A nanobody against phosphoribosyl-AMP cyclohydrolase

The surface this nanobody comes to cover on phosphoribosyl-AMP cyclohydrolase from Haloarcula marismortui runs from the side of a helix, across short strands, to a glycine-rich loop. Every structure and outcome described here is a computational prediction, and none has been checked by experiment.

Target sequence: MTDVDLAFDEQEYIPAVAQDADSGDVLMLAYVTEEALRKTRETGEAHYYSRSRDELWHKGGTSGHTQAVKEVRVDCDGDALLYIVDQTGGACHTGYESCFHRTVDGETVGEQVFDPDDVY

Starting nanobody: EVQLVESGGGVVQPGGSLRLSCAASGFTLSDAVSYWYRQAAGIERELIASINVIDYIRYVDSVKGRFTISRDNSENTMYLQMNSLRAEDTGLYYCTAEITKPDGDEDTSRDYWGQGTLVTVSS

Residues are numbered sequentially along each chain, not by an antibody scheme. Each mutant is made from, and compared with, the best design so far, called the baseline. The first baseline is the starting nanobody, which the model cannot place on the target with confidence.

P102T, in the binder's CDR3 loop, is predicted to weaken affinity for the target. Threonine frees the backbone from proline's ring and adds a hydroxyl, but neither version docks reliably, so no contact explains the decline. Pro102 stays.

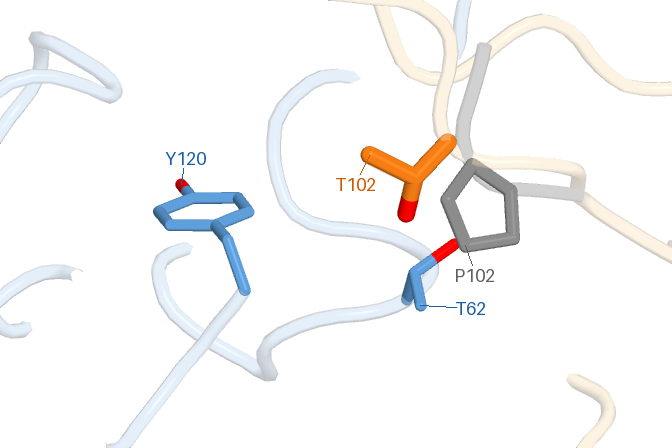
P102T is shown near target Thr62 and Tyr120, with the old side chain in gray, the new one in orange and target residues in blue. Only one of the repeated predictions is pictured each time, with dashes for its possible hydrogen bonds; the text goes by what most predictions agree on, which may be fewer bonds.

With R110H in CDR3, the binder is expected to underperform the baseline. A long, positive side chain gives way to a shorter, mostly neutral ring. The binding geometry is uncertain before and after, leaving the cause open, and Arg110 is retained.

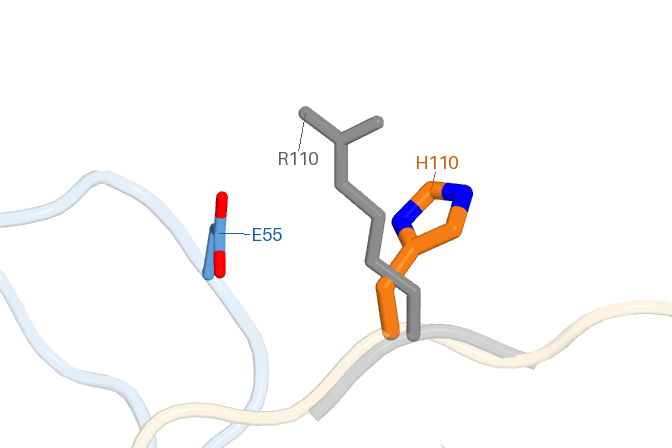
R110H is shown with target Glu55.

Predicted binding goes down with E106P, also in CDR3. Proline removes a negative charge and a backbone hydrogen-bond donor, although without a dependable complex neither loss can be blamed. The baseline keeps Glu106.

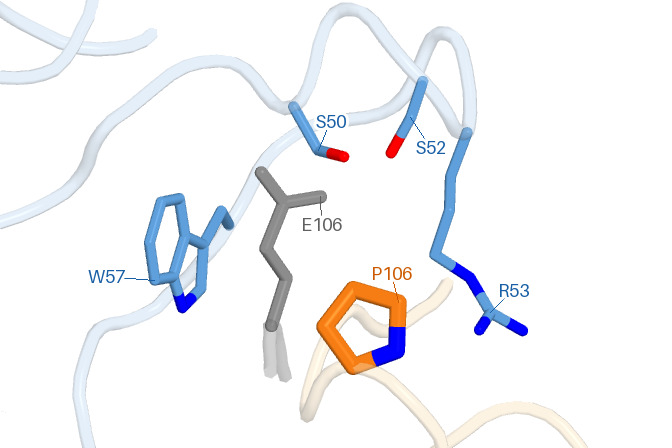
E106P is shown with target Ser50, Ser52, Arg53 and Trp57.

The model suggests that T108W leaves affinity lower than before. Replacing a small polar CDR3 residue with a bulky indole still yields no settled placement, and so no contacts to interpret. The mutation is dropped.

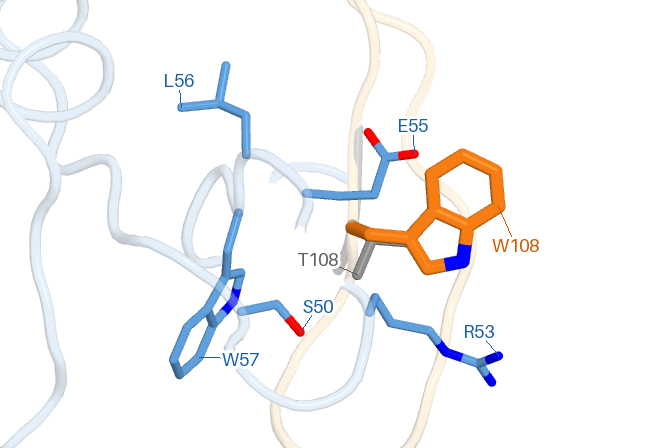
T108W is shown with target Arg53, Glu55 and Trp57.

T108I is predicted to improve affinity. The nanobody now adopts a defined position, with its Ile108 resting against target Arg53 and Glu55. Both have charged tips on hydrocarbon stems, and exchanging threonine's hydroxyl for an ethyl group plausibly gives those stems a better nonpolar partner. This mutant becomes the baseline.

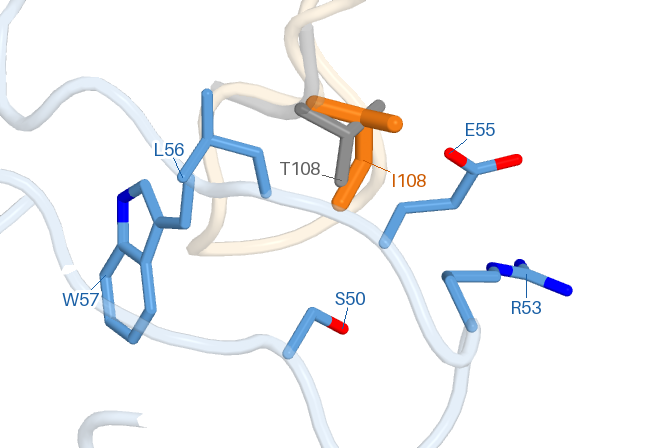
T108I is shown with target Arg53, Glu55 and Leu56.

Carrying T100S in CDR3, the binder is expected to outbind the baseline by a wide margin. Threonine and serine both lie against target Gly61, and the differences appear elsewhere. Binder Ile54, Arg58 and Glu98 gain packing against target Gly64, Gly44 and His47, respectively, while binder Asp111 no longer sits near the like charge of target Glu35. Removing a methyl group may let the whole nanobody seat more closely. T100S is carried forward with T108I.

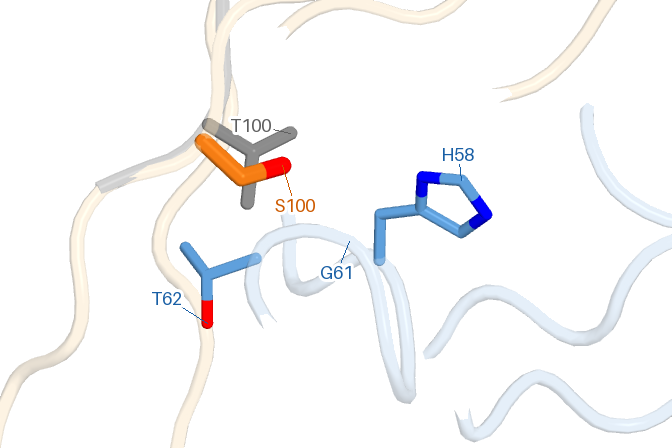
T100S is shown with target His58, Gly61 and Thr62.

With D31T in CDR1, computed binding stays about level. Binder Asp31 has no lasting target contact, and threonine only grazes target Gly61. Binder Arg58 trades its contacts with target Thr43 and Gly44 for a salt bridge to Glu45, and binder Tyr35 leaves target Lys39. These shifts may cancel, and the baseline is unchanged.

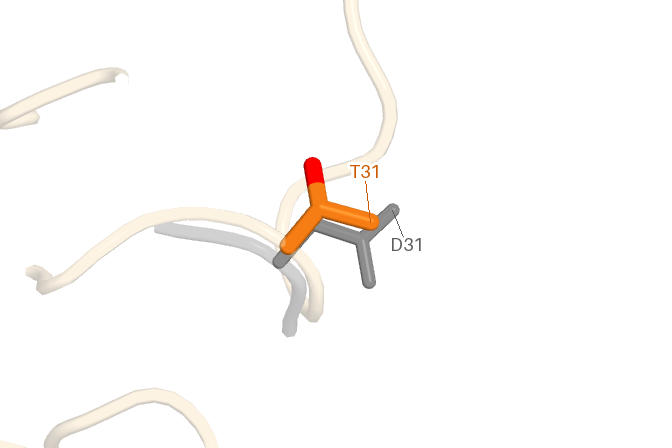
D31T is shown with no target residue close enough to be drawn.

According to the model, N52Y in CDR2 leaves affinity lower. Binder Asn52 hydrogen-bonds to target Glu45, whereas tyrosine leans on that glutamate and bonds to the backbone of target Thr43. CDR3 gains hydrogen bonds to the target backbone, but binder Tyr37, Ile54 and Arg58 lose packing. The larger ring probably displaces its neighbours where a short amide fits, and Asn52 remains.

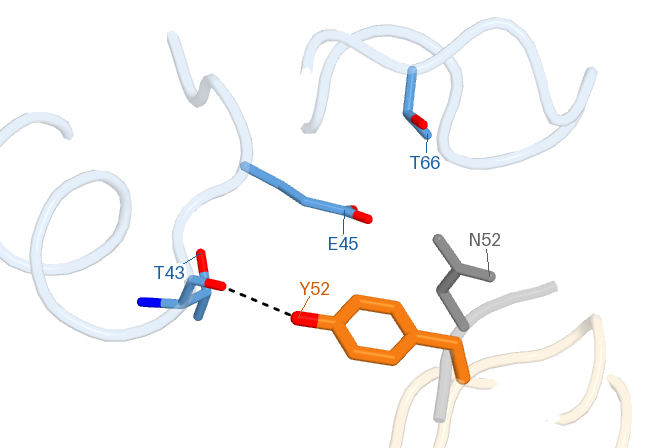
N52Y is shown with target Thr43, Glu45 and Thr66.

D107H, in CDR3, is predicted to weaken affinity sharply. Binder Asp107 pairs backbone to backbone with target His58, hydrogen-bonds to the Gly60 backbone, and both bonds to and presses against Thr62. With histidine, the model can no longer place the nanobody reliably. A compact carboxylate seems suited to the backbone and hydroxyl donors of this target loop in a way that imidazole is not. Asp107 is kept.

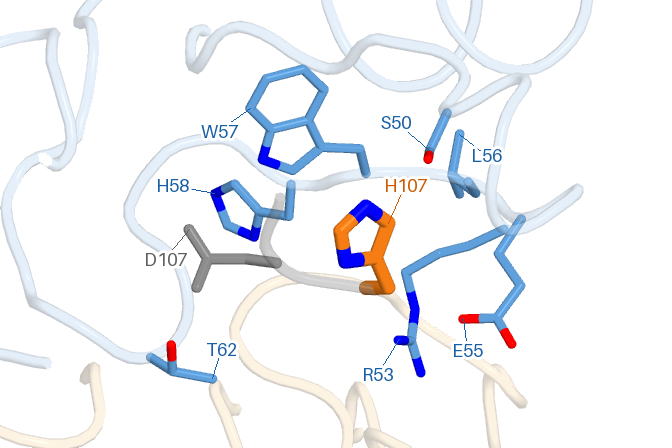
D107H is shown with target Trp57, His58 and Thr62.

As long as it includes I108S, the binder is expected to fall far short of the baseline. Serine still meets target Arg53 and Glu55, and even adds a hydrogen bond to the latter. However, binder Arg58 loses target Thr43 and Gly44, binder Glu98 loses its packing on target His47, and binder Lys101 approaches the like charge of target Arg53. A hydrogen bond that competes with water is apparently poor compensation for nonpolar bulk, so Ile108 stays.

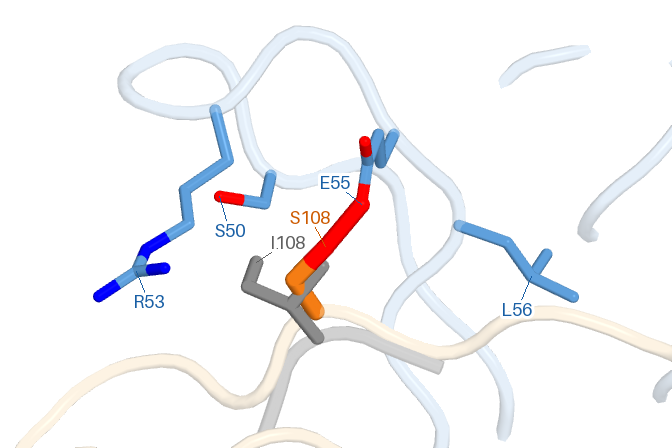
I108S is shown with target Ser50, Arg53 and Glu55.

Modelled binding drops with D105Y in CDR3. Either side chain rests against target His93, so the ring finds no new partner. Binder Asp107 gains contact with target Gly61, but binder Tyr37 loses its hydrogen bond and packing with target Glu42, and binder Ile54 leaves target Gly64. The cost may lie in these distant losses. The mutant is set aside.

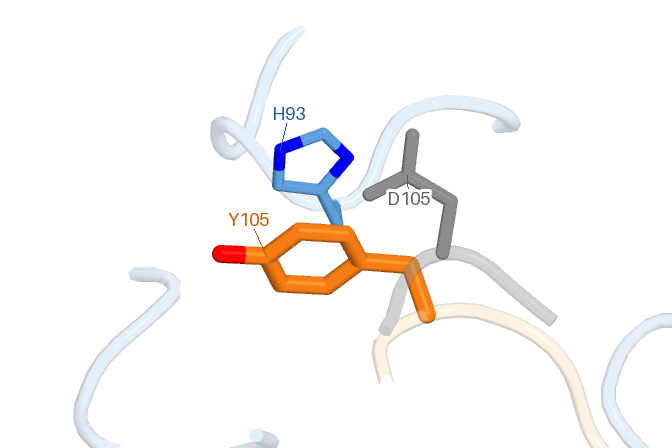
D105Y is shown with target His93.

The model suggests that Y56Q, in CDR2, leaves affinity slightly higher. The tyrosine makes no persistent contact, while glutamine brushes target Glu45, Thr66 and Thr88. Binder Arg58 moves from target Thr43 and Gly44 into a salt bridge with Glu45, and binder Glu98 loses a hydrogen bond to target His58. The salt bridge may help, but it also appears with D31T to no net benefit, so the contacts do not fully explain this small gain. Y56Q joins the baseline.

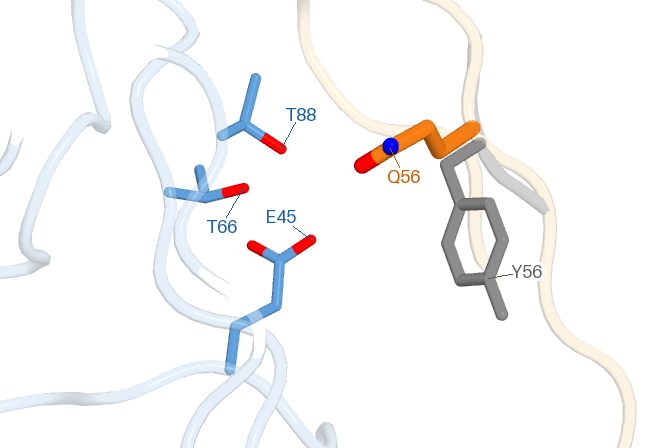
Y56Q is shown with target Glu45, Thr66 and Thr88.

I54Q, also in CDR2, is predicted to weaken affinity. Isoleucine sits against target Gly64, which glutamine hardly reaches. Binder Arg58 gives up its salt bridge for its earlier contacts, and framework residues Tyr37 and Leu47 lose some packing on the target helix. Glycine leaves its backbone exposed, and a branched hydrocarbon probably covers it better than a flexible amide does. Ile54 is retained.

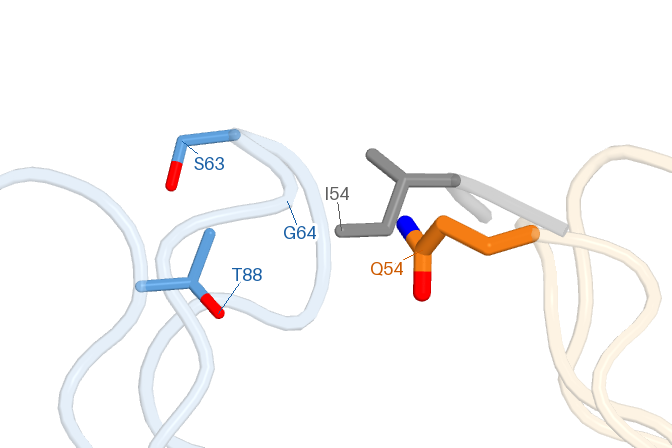
I54Q is shown with target Ser63, Gly64 and Thr88.

With I108W, the binder is expected to trail the baseline by a large margin. Tryptophan keeps isoleucine's partners, target Arg53 and Glu55, but CDR3 contacts rearrange around it. Despite some gains, binder Asp107 loses its bond to the target Gly60 backbone, and binder Pro102 and Glu98 lose packing on target Thr62 and His47, respectively. The indole appears too large for the site, consistent with T108W, and is not adopted.

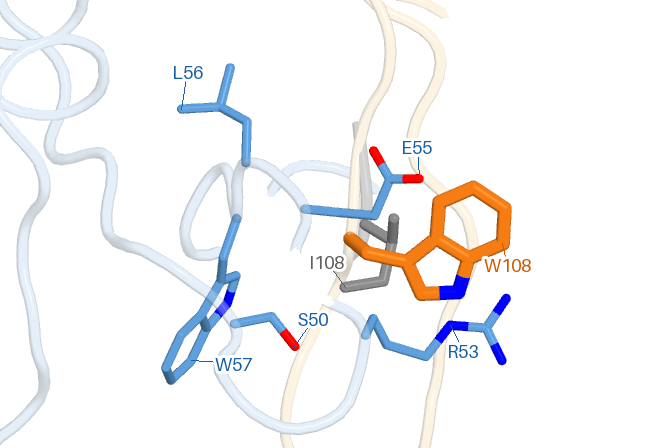
I108W is shown with target Arg53, Glu55 and Trp57.

Predicted binding falls steeply with D107V. Aspartate's hydrogen bonds to target His58, Gly60 and Thr62 disappear, and valine lies against target Trp57 instead. Binder Asn52 and Glu98 also lose their bonds to target Glu45 and His47, respectively. Valine is compact but its side chain cannot accept a hydrogen bond, which suggests that small size alone is not enough here. Asp107 stays.

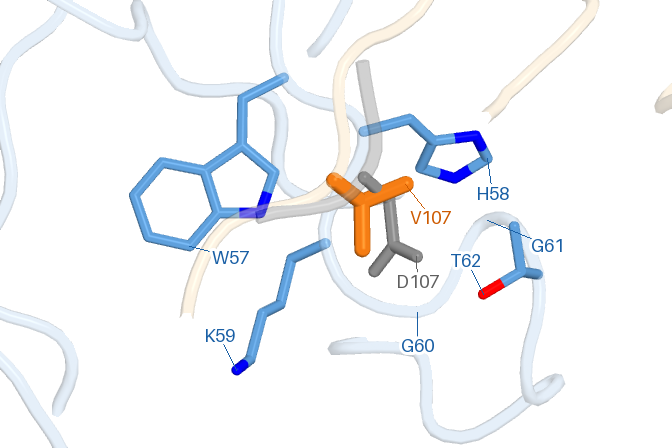
D107V is shown with target Trp57, His58, Gly60 and Thr62.

In the model, I108G leaves affinity far lower than before. Packing on target Arg53 and Glu55 dwindles to glancing contact with them and with Leu56, and the adjacent binder Asp107 loses its bonds to the backbone of target His58 and Gly60. Glycine both removes the side chain and adds flexibility, which probably loosens this stretch of CDR3. The baseline stands.

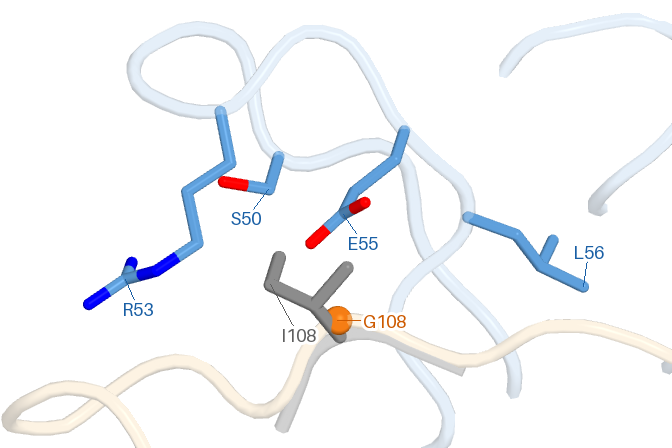
I108G is shown with target Arg53, Glu55 and Leu56.

The best design overall combines T108I, T100S and Y56Q. It is predicted to bind far better than the starting nanobody, and its interface is modelled with moderate confidence.

Final nanobody: EVQLVESGGGVVQPGGSLRLSCAASGFTLSDAVSYWYRQAAGIERELIASINVIDQIRYVDSVKGRFTISRDNSENTMYLQMNSLRAEDTGLYYCTAEISKPDGDEDISRDYWGQGTLVTVSS

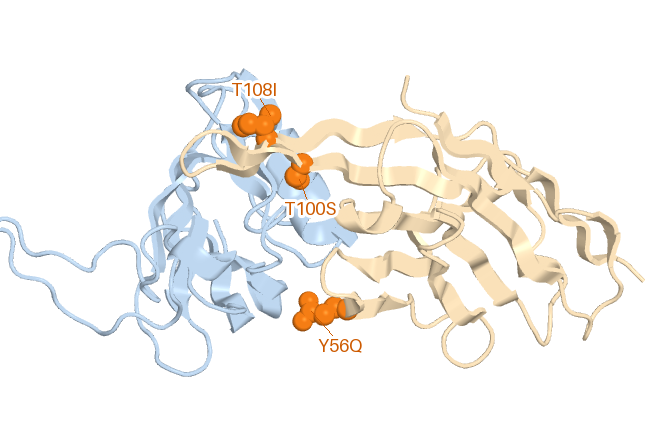
The final complex is shown with the target in pale blue, the binder in pale orange and the side chains changed by Y56Q, T100S and T108I as orange spheres.

The predictions favor a binder whose CDR3 lies along the target strand from Glu55 to His58 and reaches into the glycine-rich loop. Binder Asp107 and Ser109 pair with the backbone of that strand. Among the residues tried, position 107 does best with aspartate, a compact hydrogen-bond acceptor, and position 108 with isoleucine, a medium-sized hydrocarbon lying against target Arg53 and Glu55. Serine is preferred to threonine at position 100, opposite target Gly61. Around this core, binder Asp103, Arg110 and Asp111 form salt bridges with target Arg53, Glu55 and Lys39, respectively, while binder Glu98 and Glu106 hydrogen-bond to target His47 and Ser50.

In CDR2, the predictions favor a short amide at position 52 for target Glu45, a nonpolar side chain at 54 for target Gly64 and, slightly, glutamine over tyrosine at 56. Binder Arg58 also pairs with target Glu45, and binder Tyr35, Tyr37 and Leu47 cover the target helix, although no mutant probes these positions directly. The changes to avoid are aromatic bulk at 52, 105 or 108, a polar or absent side chain at 108, and loss of the carboxylate at 107. On this charged surface, the model favors side chains that fit their own site while leaving the rest of the interface in place.